Researcher: The target is a DUF5666 domain-containing protein from the Terrabacteria group: MLPAQASDRDAAPVGRMTVEGSDIICRGVVVARGPNLIVVLDTGETRIIIIISATTRFHGFRASWAALQANDRVVIVGQANGDGTVAAREVQVIGVSR

The starting binder is a nanobody: QVQLVESGGGLVQAGGSLRLSCAASGFTSGIRLTHWYRQAPGKEREWVAAIFLRSGSAHYADSVKGRFTISRDNAKNTVYLQMNSLKPEDTAVYYCNVDAQLSRNRQKSYWGQGTQVTVSS

Where is the site?

Modeller: It centres on the target strand from Glu45 to Ile51, flanked by strand residues such as Leu37, Val39 and Thr85 and loop residues such as Val14, Pro35 and Asp83. Numbering is sequential along each chain, with no antibody scheme. Every structure and effect here is a model's prediction, untested by experiment.

Researcher: The first step is N97V, at the base of the binder's CDR3. The starting design has no reliable pose, so Asn97 has no assignable contacts. Is the variant predicted to attach better?

Modeller: Yes, far better, and it becomes the current lead. Val97 only grazes the target's Arg47, too little to explain the gain. Valine favors strands, so it may steady the base of the loop.

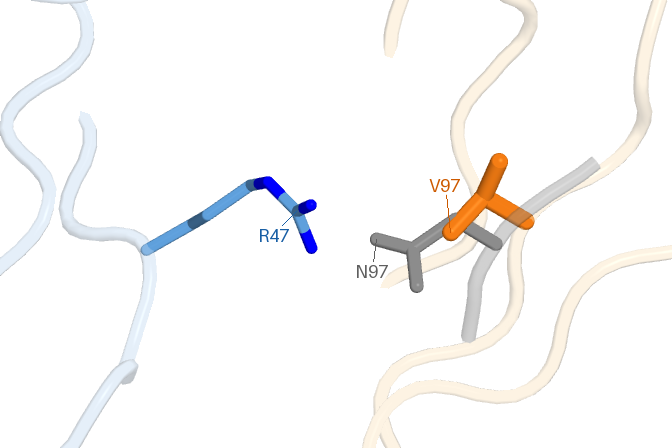
N97V near target Arg47, with the old side chain gray, the new one orange and target residues blue. Throughout, dashed lines are the polar contacts of just the one model drawn; the discussion ignores those that don't recur across predictions.

Researcher: In CDR2, the binder's Ser55 rests against target Asp83 and hydrogen-bonds to its backbone. Is S55A predicted to bind more strongly?

Modeller: No, it appears to bind much more weakly, with no dependable pose. Alanine is serine without the hydroxyl, which suggests that this hydrogen bond matters.

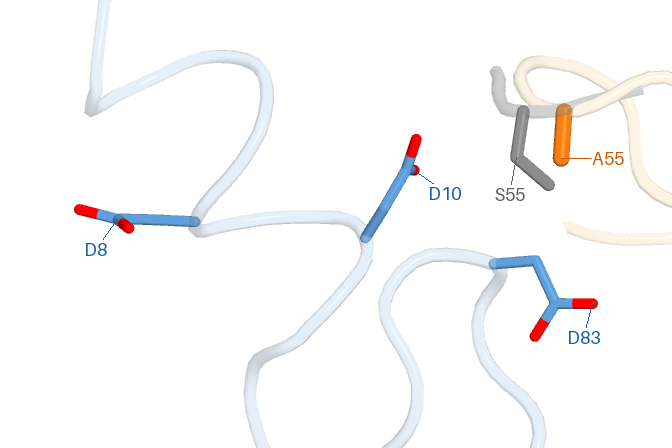
S55A with target Asp8, Asp10 and Asp83.

Researcher: Next is R32N/N105S. The binder's Arg32, in CDR1, lies against target Val14 and hydrogen-bonds to the Arg47 backbone, while Asn105 in CDR3 brushes target Gly15. Does the pair do anything to predicted binding?

Modeller: Yes, it weakens it greatly, and the docking becomes uncertain. Asparagine may be too short to bridge Arg32's partners, though either substitution could be responsible.

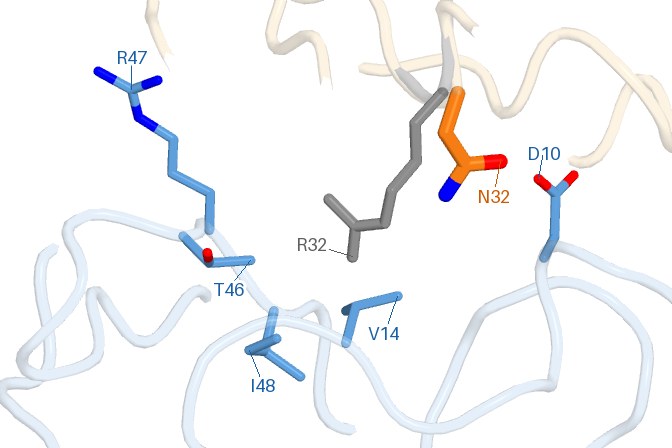
R32N on the earlier pose, with target Val14, Thr46 and Arg47.

Researcher: N105D/Q107K changes that same Asn105 along with CDR3's Gln107, which packs against target Thr46. Does it outperform the current lead in the model?

Modeller: Yes, it outperforms it and takes over. Lys107 still meets Thr46, and Asp105 has no lasting contact. The pose shifts: the binder's Asp99 now packs against Thr46 and hydrogen-bonds to the target's Arg47 backbone, Ser109 bonds to the target's Glu45 backbone, and Arg32 leaves Val14. The gain plausibly comes from reseating CDR3 along the strand, but neither substitution can be credited alone.

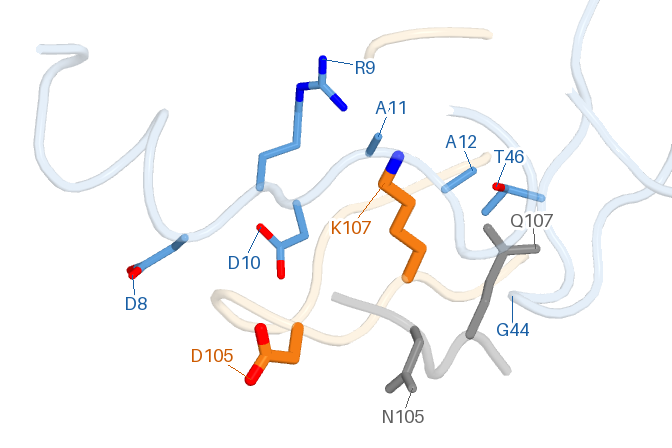
N105D/Q107K with target residues including Asp10, Gly44 and Thr46.

Researcher: R104K/S109P is also in CDR3. Arg104 has no regular partner, while Ser109 hydrogen-bonds to target Arg47 and the Glu45 backbone. Should the binder attach better?

Modeller: No, it is predicted to attach far less well and finds no settled position. Proline has neither a hydroxyl nor a backbone NH to donate, making it the likelier cause, although Lys104 may contribute.

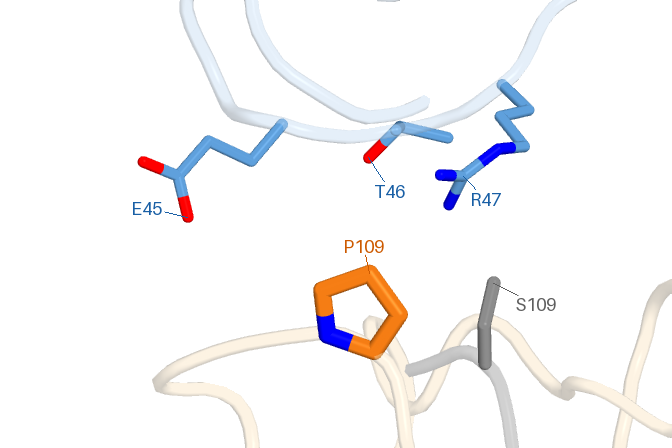
S109P with target Glu45, Thr46 and Arg47.

Researcher: In CDR2, Ala50 just reaches target Ile49, and Ser57 both touches and hydrogen-bonds to target Asp83. Is A50G/S57T expected to bind more strongly?

Modeller: No, much more weakly, without a credible pose. Glycine could loosen the binder's strand, and threonine could crowd Asp83. This step cannot separate the two.

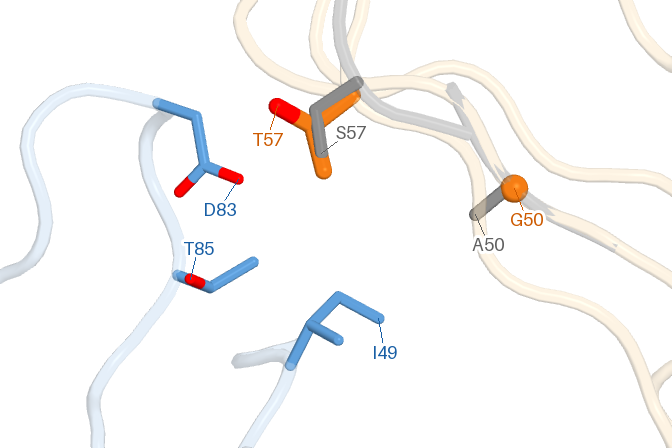
A50G/S57T on the earlier pose, with target Ile49, Asp83 and Thr85.

Researcher: S55R/D105G replaces the serine bonded to the target's Asp83 backbone and a CDR3 aspartate with no stable contact. Does computed binding change?

Modeller: Yes, it falls sharply, and no clear pose emerges. Arginine might seem a natural partner for aspartate, but it is a poor stand-in for a short hydroxyl reaching the backbone. Gly105 could also make CDR3 floppier.

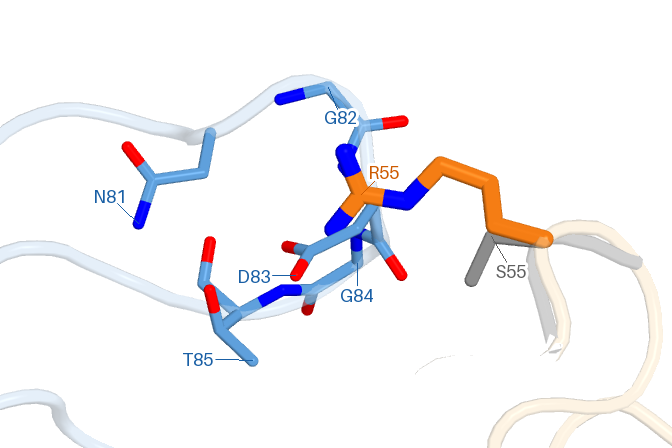
S55R on the earlier pose, with target Asn81 through Thr85.

Researcher: A50M/Q101W enlarges the alanine skimming target Ile49 and a CDR3 glutamine that makes no consistent contact. Is it predicted to outperform the current lead?

Modeller: No, it underperforms badly, and its placement is unresolved. Larger hydrophobic side chains help where there is space to fill, and one or both of these positions may lack it.

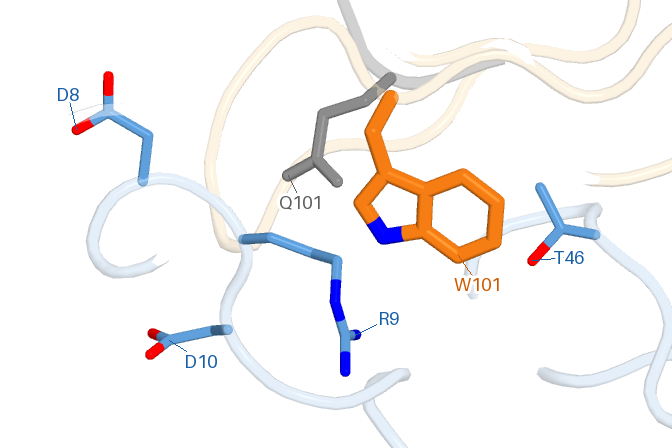
Q101W on the earlier pose, with target Asp8, Arg9, Asp10 and Thr46.

Researcher: Now F52Y/V97E. CDR2's Phe52 sits against target Ile49, Gly84 and Thr85, and Val97 lightly touches target Arg47. Does the modelled binder attach better?

Modeller: No, far less well, with no trustworthy pose. Tyrosine may force a hydroxyl into a snug contact, or glutamate may undo valine's benefit despite the positive charge nearby. Both add polarity, and the blame cannot be divided.

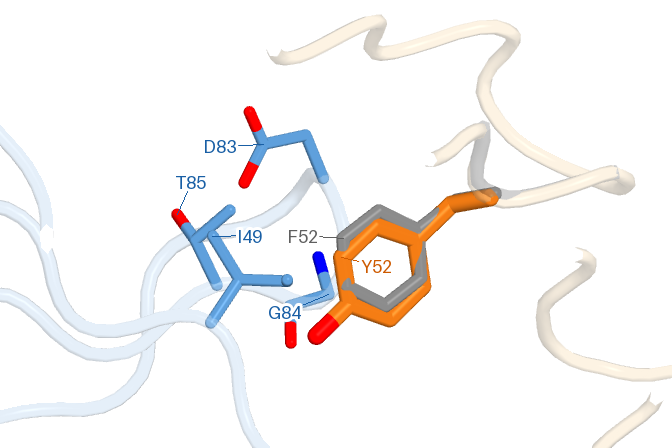
F52Y on the earlier pose, with target Ile49, Asp83, Gly84 and Thr85.

Researcher: Take S57T alone, at the serine that hydrogen-bonds to target Asp83. Is it predicted to bind more strongly?

Modeller: No, it appears much weaker and loses its defined pose. That is enough to account for the A50G/S57T result, leaving Gly50's effect unknown. Threonine keeps the hydroxyl, so its extra methyl probably crowds the contact or turns the hydroxyl away.

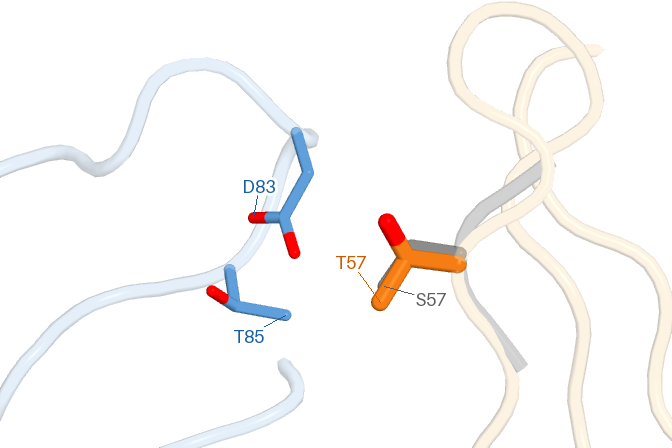
S57T on the earlier pose, with target Asp83 and Thr85.

Researcher: H35E/H59D swaps two binder histidines for acids. His35 in CDR1 leans on target Arg47, and His59 in CDR2 on target Leu37, Ile49 and Thr85. Is there any effect on predicted binding?

Modeller: Yes, a large weakening, with no reliable docking. Glu35 could in principle pair with Arg47, but both rings are lost, and Asp59 would put a charge against a largely nonpolar patch. Either could be costly.

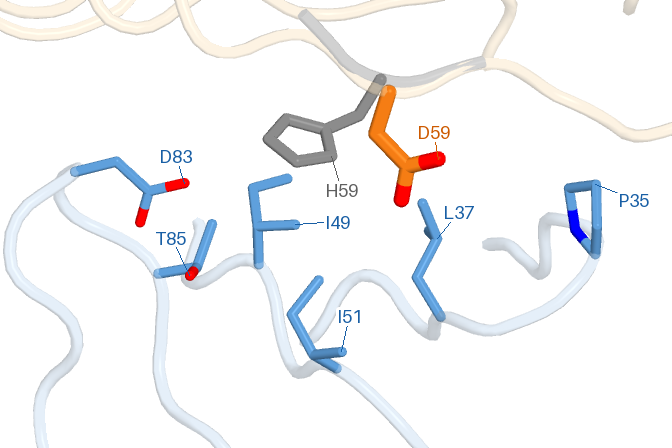
H59D on the earlier pose, with target residues including Leu37, Ile49 and Thr85.

Researcher: In L33I/A100L, CDR1's Leu33 packs against target Ile49, and CDR3's Ala100 grazes target Thr46. Does this variant outperform the current lead in the predictions?

Modeller: Yes, it does, and it is carried forward. Ile33 keeps the Ile49 contact, while Leu100 has no persistent partner. The binder's Arg32 regains target Val14, and both Arg32 and Asp99 gain hydrogen bonds to Thr46. The pair seems to position its neighbours better, though the share of each substitution is unknown.

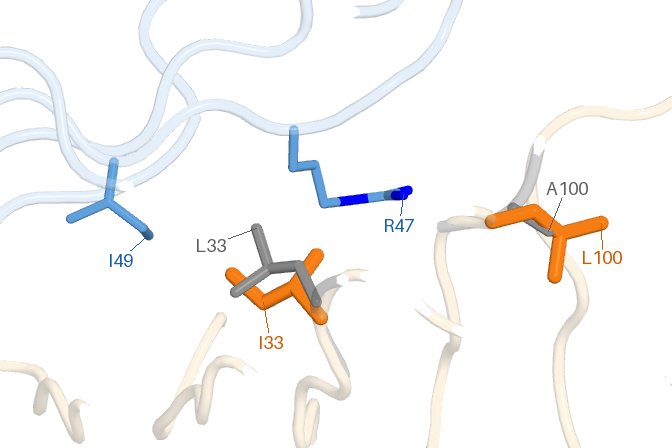
L33I/A100L with target Arg47 and Ile49.

Researcher: I33Y/R54G changes that isoleucine against target Ile49, plus CDR2's Arg54, which holds no steady contact. Is attachment expected to improve?

Modeller: No, it is predicted to be far poorer, and the pose is no longer clear. Tyrosine may be too bulky where leucine and isoleucine fit, or glycine may loosen the loop carrying Ser55.

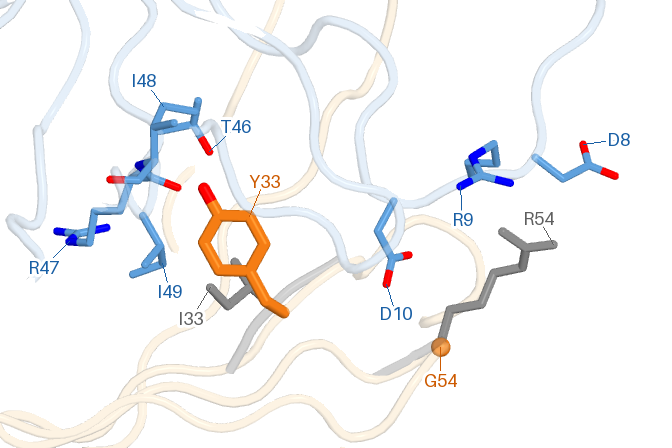
I33Y/R54G on the earlier pose, with target residues including Asp10, Arg47 and Ile49.

Researcher: S55G removes the side chain from the serine bonded to the target's Asp83 backbone. Is it predicted to bind more strongly?

Modeller: No, it appears far weaker, with no convincing pose. As with alanine, smallness is not enough, which again points to the hydroxyl.

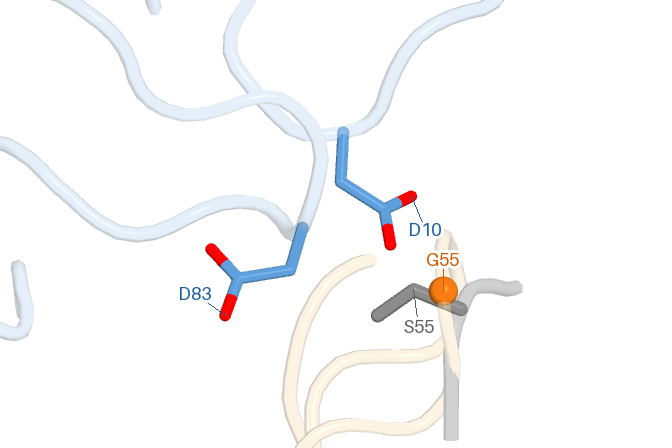
S55G on the earlier pose, with target Asp10 and Asp83.

Researcher: S57Y puts an aromatic ring on the other serine that bonds to target Asp83. Does it alter modelled binding?

Modeller: Yes, it weakens it severely and leaves the position in doubt. Tyrosine carries its hydroxyl much farther out. Together with threonine, this suggests the spot needs serine's compact shape.

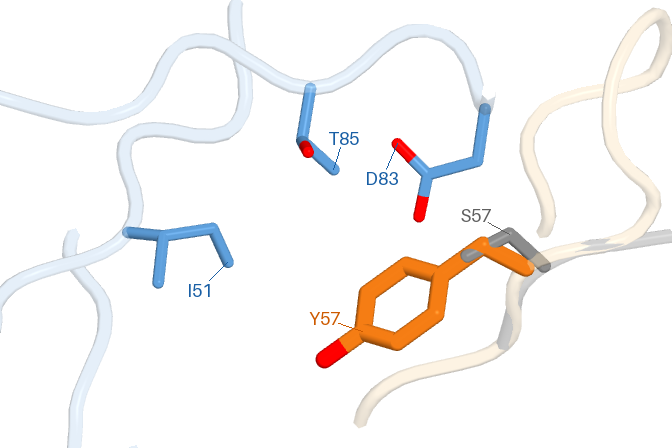
S57Y on the earlier pose, with target Ile51, Asp83 and Thr85.

Researcher: What about S55R by itself, replacing the serine at the target's Asp83 backbone? Is it expected to outperform the current lead?

Modeller: No, it underperforms by a wide margin and has no firm pose. Arginine is therefore damaging even without D105G. Charge attraction apparently cannot replace serine's close fit.

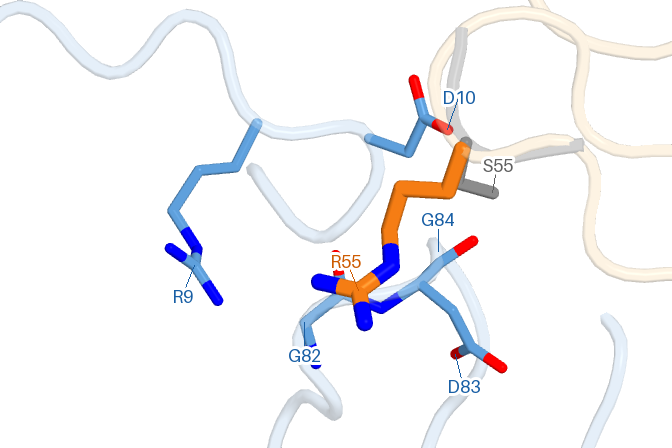
S55R on the earlier pose, with target residues including Asp10, Asp83 and Gly84.

Researcher: The binder's Arg32 now touches target Val14 and hydrogen-bonds to Thr46 and the Arg47 backbone. With R32L, is attachment predicted to be better?

Modeller: No, much worse, and the model cannot place the binder with confidence. Leucine could suit Val14, but its side chain makes no hydrogen bonds. Since the variant with the short, polar asparagine also fares poorly, both reach and donor groups probably count.

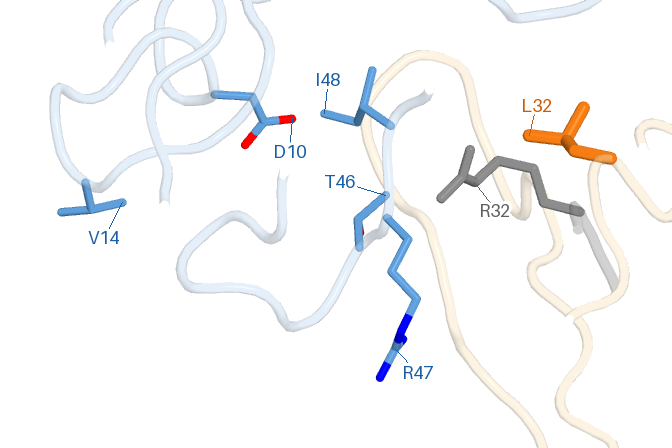
R32L with target residues including Val14, Thr46 and Arg47.

Researcher: A50R/H59N changes the alanine at the edge of target Ile49 and the histidine against target Leu37, Ile49 and Thr85. Is stronger binding predicted?

Modeller: No, it appears far weaker, again without a secure pose. Arginine brings bulk and charge beside a hydrophobic residue, and asparagine covers less surface than histidine. Either might explain it.

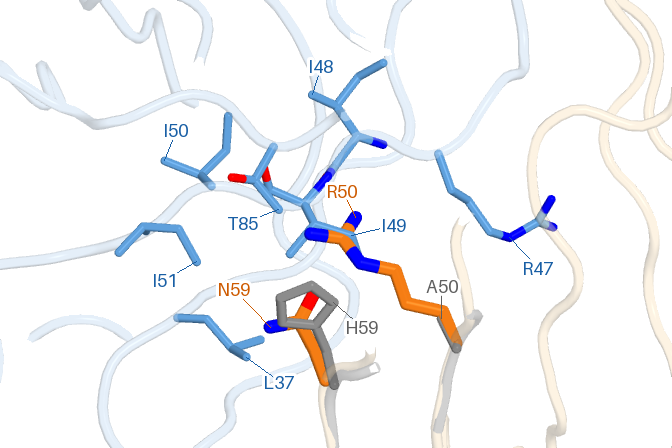
A50R/H59N on the earlier pose, with target residues including Leu37, Ile49 and Thr85.

Researcher: Which design comes out best overall?

Modeller: The one carrying L33I/N97V/A100L/N105D/Q107K, which has a confidently modelled interface and is predicted to bind far better than the start: QVQLVESGGGLVQAGGSLRLSCAASGFTSGIRITHWYRQAPGKEREWVAAIFLRSGSAHYADSVKGRFTISRDNAKNTVYLQMNSLKPEDTAVYYCVVDLQLSRDRKKSYWGQGTQVTVSS

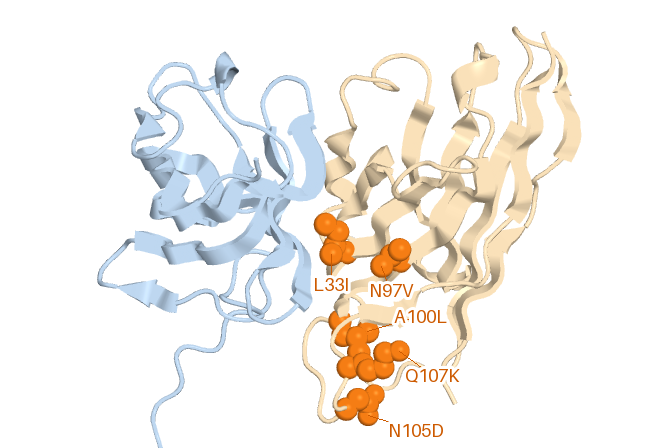
The whole final complex, with the target pale blue, the binder pale orange and side chains that differ from the start as orange spheres.

Researcher: What does this target want from a binder?

Modeller: The predictions favor polar partners along the target's Thr46 and Arg47. The binder's long Arg32 and acidic Asp99 each hydrogen-bond to Thr46 and the Arg47 backbone, and Asp99 also forms a salt bridge with Arg47. The binder's His35 and Tyr37 pack against that arginine, with Tyr37 adding a hydrogen bond.

The target's hydrophobic patch around Ile49 is covered by the binder's aliphatic Ile33 and the rings of Phe52 and His59. From the framework, Trp47 covers target Ala32, Leu37 and Val39, while Asp62 and Lys65 meet target Pro35. At target Asp83, the predictions favor serine at both binder positions 55 and 57. Valine is favored over asparagine at 97, perhaps for loop support.

Avoid replacing either serine or Arg32, since every single substitution there is predicted to weaken binding greatly. Proline at 109, bulk at 33 or 50, and acids in place of the histidines are also suspect, though that evidence comes only from paired substitutions.